The target was ribose 5-phosphate isomerase from Clostridium, possibly just one domain of it: MYNADKYKKIIDIICSIKGIDENELCKILKDKDLKYLLFLFLKKYKCDNLERISRDFFINNKKVVNYNFRKAQEKLLINSQFREIYFEIEKEIEK

The starting binder was a nanobody of 113 residues, numbered sequentially along the chain rather than by an antibody scheme: QVQLVESGGGLVQPGRSLRLSCAASGYTISGSILAWYRQAPGKQRELVASILSKGLINYADSVKGRFTISRDNGKNTVYLQMNSLKPEDTAVYYCNVGARQYWGQGTQVTVSS

Folding the sequences together gives this model.
């Protein structure tokens, strides 16, 4: 049961936090915390293939994906408020 | 089955206040992302306010300082206090839980002199 359905759900949840419309997905990248949450969950649920990311976010460089994932992991470790947001989103995904 | 029951809408004069309520059943709001959206005729639905369980709150710029989102986990209810209402606040207001998955039917707010 680990397939493409989580990709859309992850994006919908992240967009709902700040009211980003589905035709404005690139606004996720302009908010550092939302961008970090995006990469954390895409990786967690194995939805992080470059074809999807390039299609929806126009990121064609694996180094950019890897850099942002690493920075997001660092914030998750050191920032308790960010960690609480992460867990809340994780719970919503799993519903 | 998830049900959201909105109440508190109405017709008011500019400068007055309204309090919207949304009672949820079949979905536990504790620990959940809650939101209010609105849609004016001929316009796209827009976020008014969202609240996470740890008090991280976001407001549309047009309502900051006038509207307050809150939650009562014991009553499984989310609220929107709307002060200093303006004609441009006229819209159908929708309660949202589950990150856009579950919506109330909406309650009309009309601000007219």
């Amino acid at each position: 049961m680990y397939n493409a359905d989580k990709y859309k759900k992850i994006i919908d949840i992240i967009c709902s936090i700040k009211g980003i419309d589905e035709n404005e997905l690139c606004k996720i990248l302009k908010d550092k915390d939302l961008k970090y949450l995006l990469f954390l969950f895409l990786k967690k649920y194995k939805c992080d293939n470059l074809e999807r990311i390039s299609r929806d976010f126009f990121i064609n460089n694996k180094k950019v994906v890897n850099y942002n994932f690493r920075k997001a992991q660092e914030k998750l470790l050191i920032n308790s408020q960010f960690r609480e947001i992460y867990f809340e989103i994780e719970k919503e995904i799993e519903k | 089955q998830v049900q959201l029951v909105e109440s508190g809408g109405g017709l008011v004069q500019p400068g007055r206040s309204l309090r919207l309520s949304c009672a949820a059943s079949g979905y536990t709001i504790s620990g959940s992302i809650l939101a209010w959206y609105r849609q004016a005729p001929g316009k796209q639905r827009e976020l008014v306010a969202s609240i996470l369980s740890k008090g991280l709150i976001n407001y549309a710029d047009s309502v900051k300082g006038r509207f307050t989102i809150s939650r009562d986990n014991g009553k499984n209810t989310v609220y929107l206090q709307m002060n200093s209402l303006k004609p441009e606040d006229t819209a159908v207001y929708y309660c949202n839980v589950g990150a856009r998955q579950y919506w109330g039917q909406g309650t009309q707010v009309t601000v007219s002199s």

The site was largely helical. One stretch of the target supplied Asp12, Ile13, Ser16, Ile17 and Lys18, leading into a loop with Gly19 and Glu22. Another supplied Glu84, Ile85, Glu88, Ile89, Lys91 and Glu92, followed by the terminal Lys95. Greasy isoleucines thus lay among many charged side chains. All structures and effects on binding described here were inferred by computation, and none was observed in an experiment.

At the start, the binder's CDR1 hydrogen-bonded to target Lys95 through Tyr27 and Ser32. Its CDR2 lay against target Ile85 and Glu88 and reached the backbone of Ile17, while its CDR3 met target Ile13, Cys15 and Ile20. Each step changed the best design so far, called the reference, and was judged against it. Changes always name binder residues.

The first step, Gly31→Asp + Asn58→Tyr, was predicted to stabilize the complex greatly. Gly31 in CDR1 had made no lasting contact, whereas the aspartate formed a salt bridge with target Lys91 and a backbone hydrogen bond to Lys95. In CDR2, Tyr58 gave up the asparagine's hydrogen bond to the backbone of target Ile17 but still rested against Lys18, whose long hydrocarbon stem suits an aromatic ring. Binder Arg100 also gained contact with target Ser16. The credit could not be divided between the changes, and both entered the reference.

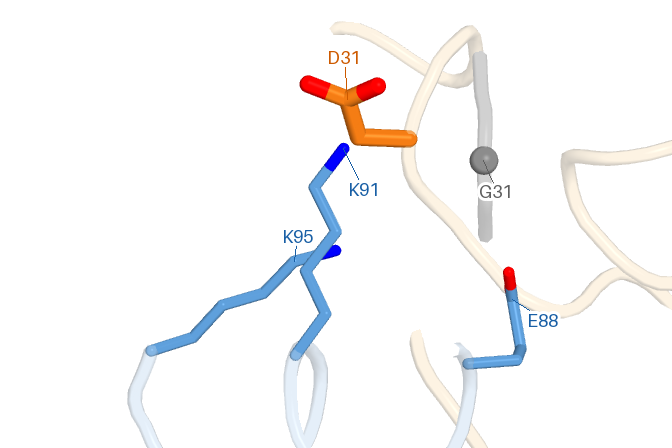
Gly31→Asp near target Glu88, Lys91 and Lys95, with the old side chain in gray, the new one in orange and target residues in blue. These views use one predicted model apiece and draw its polar contacts as dashes; the text counts only contacts that most of the models share.

Arg100→Ile, in CDR3, was predicted to destabilize the complex severely. The arginine had formed a salt bridge with target Asp12, touched Ser16 and hydrogen-bonded to the backbone of Ile20. With isoleucine, the binder could not be placed reliably at all. A short hydrocarbon branch offers neither charge nor a hydrogen-bond donor, so it probably suited this polar patch poorly.

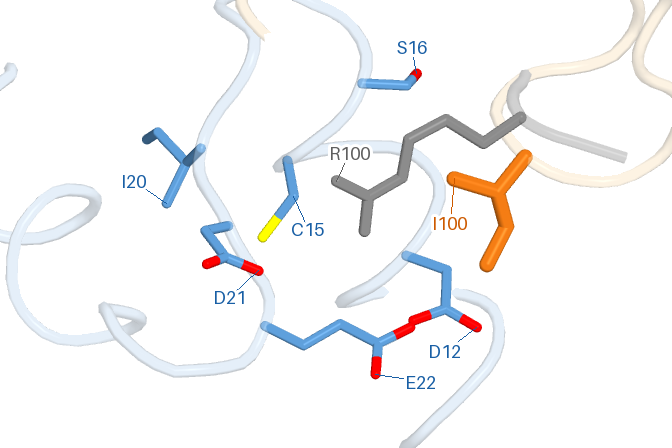
Arg100→Ile beside target Asp12, Cys15, Ser16, Ile20, Asp21 and Glu22.

Next door, Ala99→Ile gave a complex predicted to be less stable. Alanine had nestled against target Ile13 and Glu92, but isoleucine kept only Glu92. Binder Asp31 lost its backbone bond to target Lys95, and Arg100 lost its bond to Ile20. Such scattered losses suggested that the larger side chain had nudged the binder out of position. Alanine stayed.

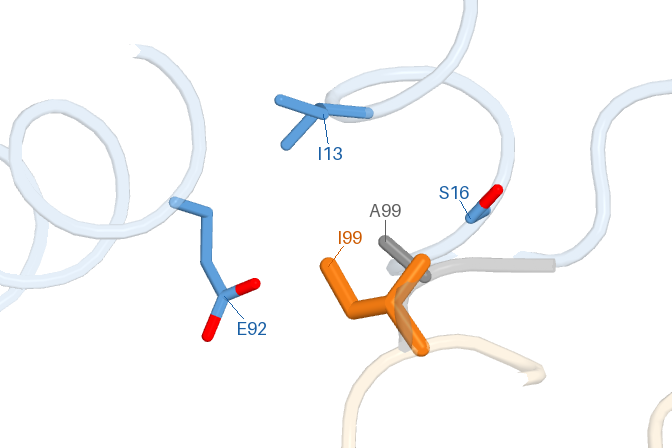
Ala99→Ile with target Ile13, Ser16 and Glu92.

Asp31→Ser left the predicted stability essentially unchanged. Serine lost the salt bridge and side-chain contact with target Lys91 but preserved the backbone hydrogen bond to Lys95. The bridge therefore seemed to be worth little here, as is common when water competes for both charges. With nothing gained, the reference kept Asp31.

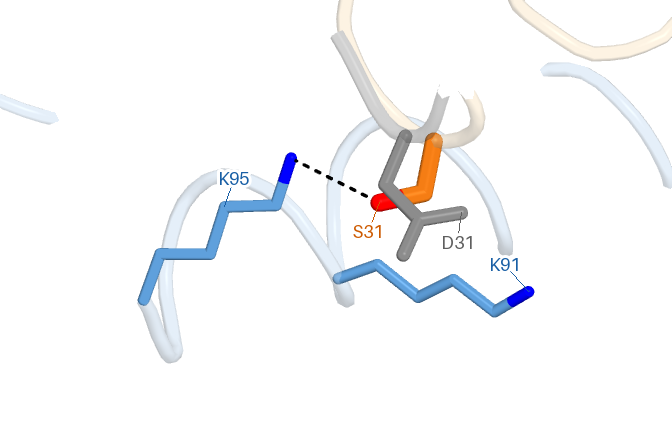
Asp31→Ser next to target Lys91 and Lys95.

Ser32→His, also in CDR1, was predicted to destabilize the complex. In the reference, serine only grazed target Glu88, Glu92 and Lys95. Histidine hydrogen-bonded to Glu92 and leaned on both Glu92 and Lys95, but neighboring binder Ile33 lost contact with target Glu88. The rigid ring may have disturbed the loop, and its added contacts did not earn it a place.

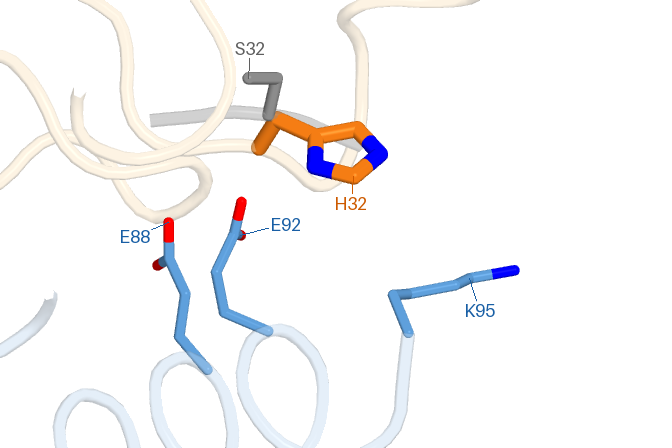
Ser32→His among target Glu88, Glu92 and Lys95.

For Ile33→Thr + Ser53→Arg, the prediction was a large loss of stability. Both original residues had engaged target Glu88, Ile33 from CDR1 by packing and Ser53 from CDR2 by side-chain and backbone hydrogen bonds. The variant had no dependable bound arrangement. Lost hydrophobic surface at 33 or excess bulk at 53 could have been responsible, even though an arginine near a glutamate looks attractive on paper.

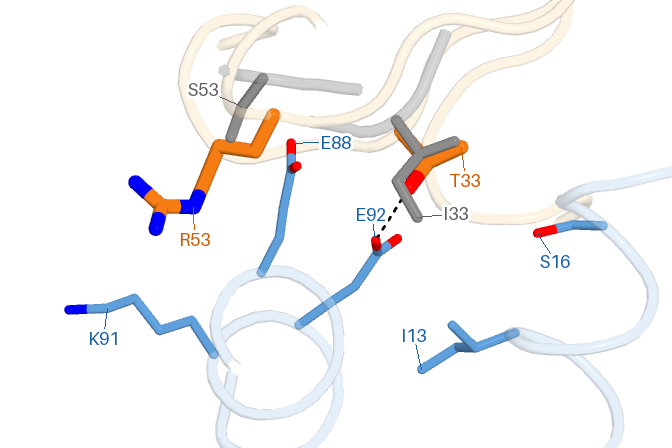
Ile33→Thr + Ser53→Arg with target Ile13, Ser16, Glu88, Lys91 and Glu92.

Ser50→Gly was predicted to destabilize the complex sharply. This CDR2 serine had hydrogen-bonded to the backbone of target Ile17, and without it the binder's position became uncertain. Glycine removes the hydroxyl and loosens the chain, and either effect might have mattered. Ser50 was retained.

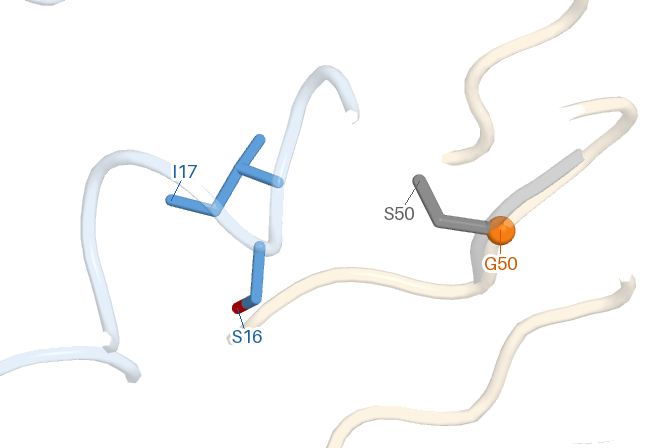
Ser50→Gly near target Ser16 and Ile17, with the variant laid onto the earlier design's pose.

With Ser53→Tyr, predicted stability fell. Tyrosine kept the backbone hydrogen bond to target Glu88 and lay against Glu88 and Lys91, but the serine's side-chain bond was gone. Binder Lys54 picked up contacts with Glu88, while Asp31 lost its bridge to Lys91 and Ile33 lost its contact with Glu88. A small hydroxyl close to the backbone apparently fitted better than one at the end of a ring, and the reference stood.

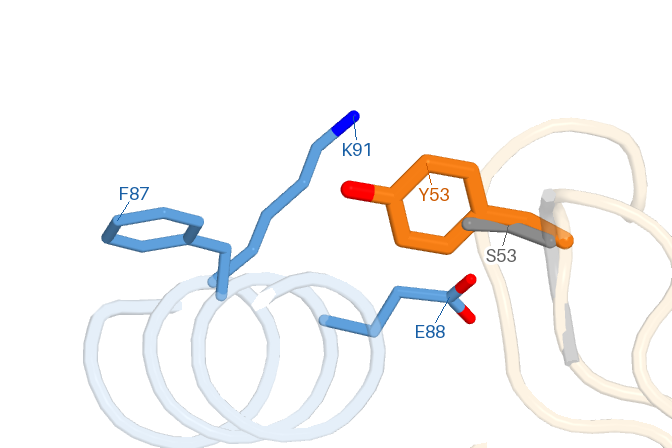
Ser53→Tyr against target Phe87, Glu88 and Lys91.

Ile33→Leu + Gly55→Arg was predicted to stabilize the complex. Where isoleucine had touched target Glu88, leucine reached Ile13 and Ser16 and made a backbone hydrogen bond to Glu92. Gly55 in CDR2 had offered no consistent contact, whereas arginine formed salt bridges with target Glu84 and Glu88. These lie about one helical turn apart, a convenient spacing for a single guanidinium group.

The surroundings shifted too. Binder Leu52 moved from target Ile85 to Ile89 and Ser32 bonded to Lys95, while Ser53 lost its backbone bond to Glu88 and Arg100 left Ser16. Both changes made chemical sense, though neither was tested alone, and the pair was carried into the new reference.

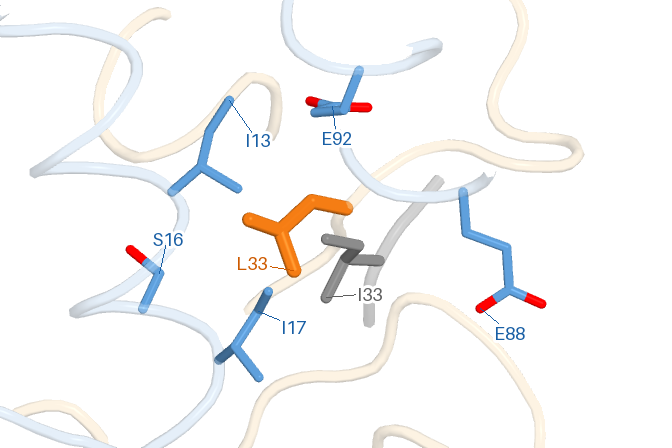
Ile33→Leu with target Ile13, Ser16, Ile17, Glu88 and Glu92.

Ser30→Gly + Ser50→Glu was predicted to destabilize the complex heavily. In this reference, Ser30 in CDR1 merely brushed target Lys95, and Ser50 sat loosely by Ser16 and Ile17. No trustworthy placement emerged for the variant. Given the earlier result with glycine, position 50 was the likelier cause, since a carboxylate would sit badly beside backbone carbonyls, but a contribution from Gly30 could not be excluded.

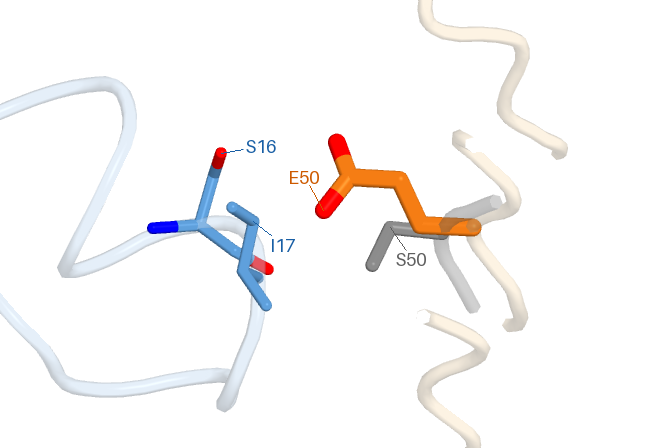
Ser50→Glu beside target Ser16 and Ile17.

In CDR3, Gly98→Leu + Arg100→Phe brought a steep predicted drop in stability. Glycine had scarcely reached target Glu92, while leucine settled on Asp12 and Ile13. Phenylalanine lost the arginine's salt bridge to Asp12 and found no lasting partner. Binder Ala99 came away from target Ile13, and Gln101 met Tyr2. The result echoed the earlier loss of charge at 100, although Leu98 may also have displaced the loop.

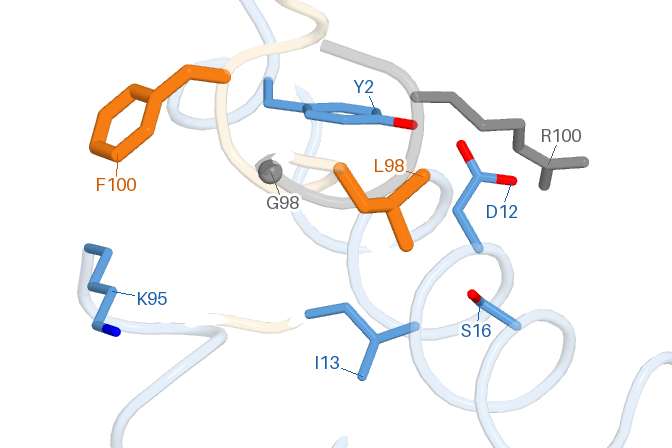
Gly98→Leu + Arg100→Phe with target Tyr2, Asp12, Ile13, Ser16 and Lys95, with the old binder laid onto the new pose.

Ser32→Lys + Ser50→Asp was predicted to destabilize the complex markedly. Ser32 had hydrogen-bonded to target Lys95, and Ser50 had lightly touched Ser16 and Ile17. The model gave no convincing position for the variant, so there were no new contacts to interpret. Lys32 might have been repelled by target Lys95, but this was also another poor result for a design lacking Ser50.

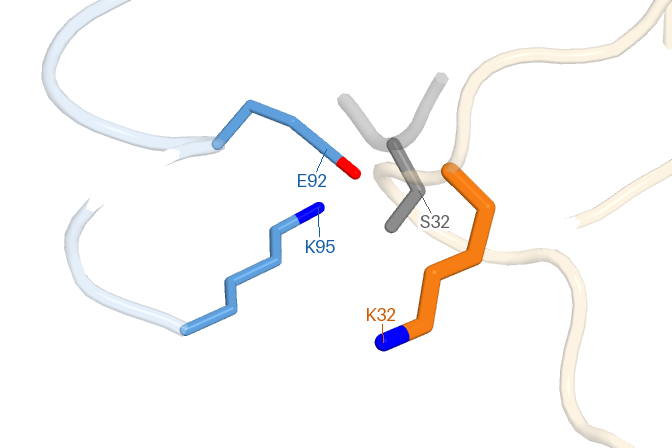
Ser32→Lys near target Glu92 and Lys95.

Ser32→Arg was predicted neither to stabilize nor to destabilize the complex appreciably. Arginine traded the serine's hydrogen bond to target Lys95 for a salt bridge with Glu92, while lying against the like-charged Lys95. Binder Arg100 also came close to target Lys8. Attraction and repulsion may have roughly cancelled, and serine remained. A positive charge at 32 was thus tolerable, which cast more suspicion on Asp50 in the preceding step.

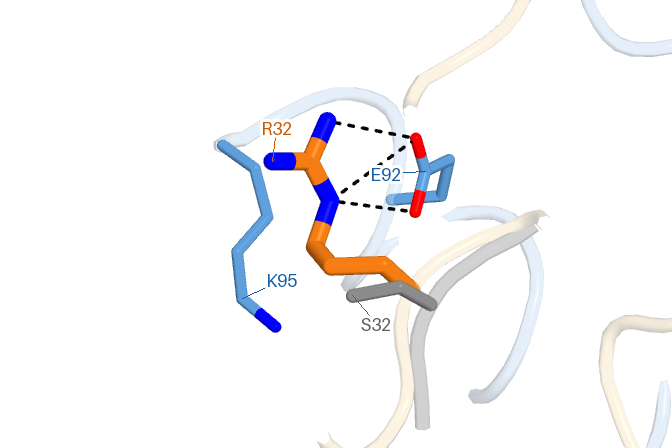
Ser32→Arg with target Glu92 and Lys95.

Asp31→Gly + Tyr58→Asn, which restored two starting residues, was predicted to destabilize the complex. Glycine kept the backbone bond to target Lys95 but lost Lys91. Asparagine still touched target Lys18, and binder Leu33 gained contact with Ile17. Since serine had done as well as aspartate at 31, the cost probably came from glycine's flexibility, the loss of the ring at 58, or both. Asp31 and Tyr58 were kept.

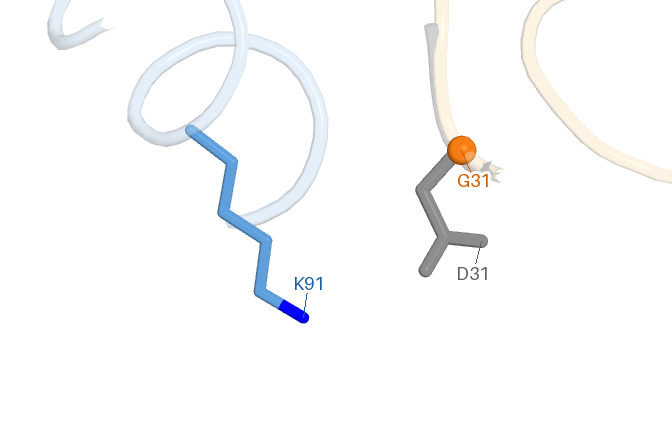
Asp31→Gly beside target Lys91.

A much less stable complex was predicted for Leu52→Val + Ser53→Glu. Leucine had covered target Glu88 and Ile89, whereas the shorter valine met Glu92 instead. Glu53 replaced the serine's hydrogen bond to target Glu88 with a negative charge close to both Glu88 and Glu92, although it did form a salt bridge with Lys95. Binder Asp31 lost its bridge to target Lys91, Ser32 lost its bond to Lys95, and Tyr37 arrived at Gly19. The binder seemed to have shifted, plausibly through repulsion and poorer hydrophobic packing together.

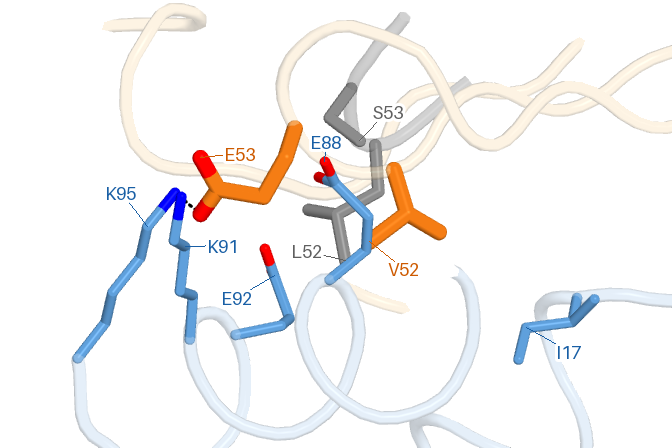
Leu52→Val + Ser53→Glu with target Ile17, Glu88, Lys91, Glu92 and Lys95, with the old binder laid onto the new pose.

Arg100→Lys was predicted to stabilize the complex. Arginine had held a salt bridge with target Asp12, while lysine made only glancing contact with Asp12 and Glu22, so the contacts did not explain the gain. Unlike isoleucine and phenylalanine, however, lysine preserved a positive charge near these acids, which may have mattered more than any fixed pairing. Lys100 joined the reference.

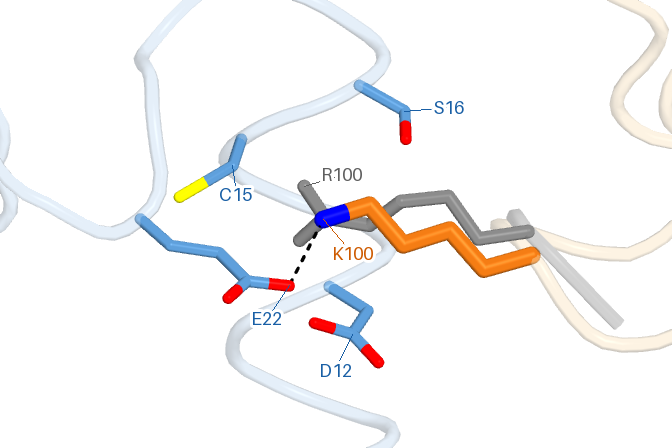
Arg100→Lys near target Asp12, Cys15, Ser16 and Glu22.

Tyr27→Glu + Ser53→Thr was predicted to destabilize the complex strongly. Tyr27 in CDR1 had just skimmed target Lys95, and glutamate made no persistent contact. Threonine touched target Glu88 but lacked the serine's hydrogen bond. Binder Arg55 lost its packing against target Glu84 and Ile85, while Tyr58 gained Ile17. Even an extra methyl group at 53 may have been disruptive, though losing Tyr27 could also have altered the shape of CDR1.

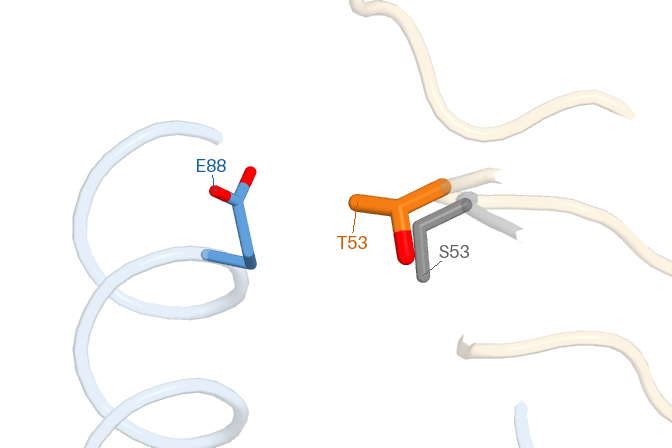
Ser53→Thr next to target Glu88.

Arg55→Ser + Tyr58→Asn carried a large predicted penalty in stability. Arginine had lain along target Glu84 and Ile85 and formed salt bridges with Glu84 and Glu88, all of which serine lost. Asparagine retained the tyrosine's contact with target Lys18 but not with Gly19, and the binder's framework Leu47 left target Ser16. The penalty exceeded that of the earlier pair containing Asn58, which hinted at a substantial role for Arg55 without isolating it.

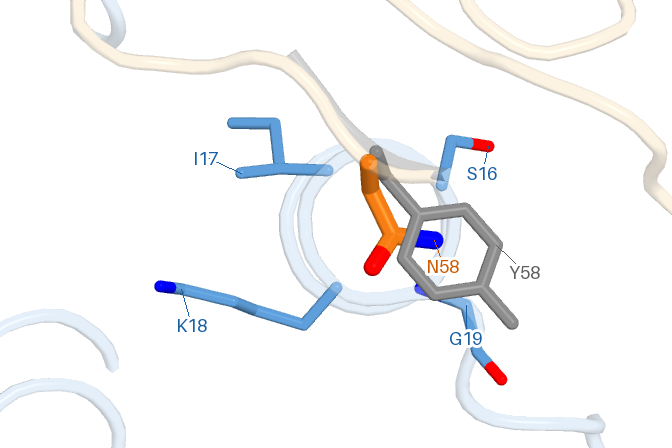
Tyr58→Asn with target Ser16, Ile17, Lys18 and Gly19.

The best design overall carried Gly31→Asp + Ile33→Leu + Gly55→Arg + Asn58→Tyr + Arg100→Lys. Its interface was modelled with confidence, and its complex was predicted to be far more stable than the starting one.

Its sequence was: QVQLVESGGGLVQPGRSLRLSCAASGYTISDSLLAWYRQAPGKQRELVASILSKRLIYYADSVKGRFTISRDNGKNTVYLQMNSLKPEDTAVYYCNVGAKQYWGQGTQVTVSS

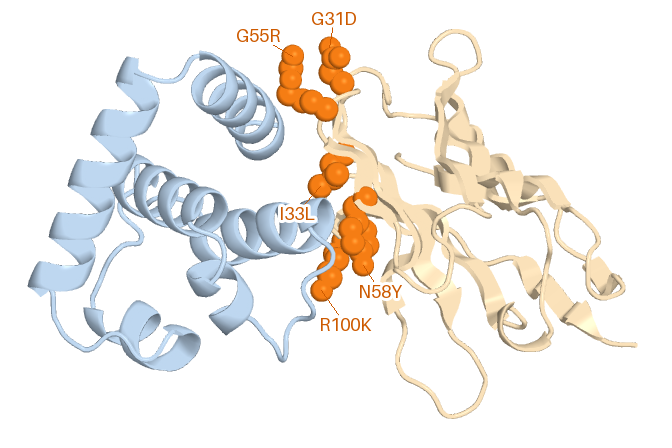
The whole final complex, with the target in pale blue, the binder in pale orange and side chains that differ from the start as orange spheres.

For this target, the predictions favored hydrophobic contact with the isoleucines, bordered by well-placed polar groups. Binder Leu33 and a small Ala99 covered target Ile13, Leu52 met Ile89, and Leu56 met Ile85. Arg55 paired with target Glu84 and Glu88, and Tyr58 lay over Lys18 and Gly19, although the evidence for these two and for Leu33 came only from paired changes. Position 100, near target Asp12, did best with a positive side chain, and better with lysine than arginine.

The predictions also favored keeping two small hydroxyls: binder Ser50 against the target backbone at Ser16 and Ile17, and Ser53 bonded to target Glu88. Every design that replaced either fared worse. CDR1 was more forgiving near target Lys95, accepting aspartate or serine at 31 and serine or arginine at 32. They argued against histidine at 32, isoleucine at 99, a hydrophobic residue at 100 and, less certainly, acids at 50 or 53.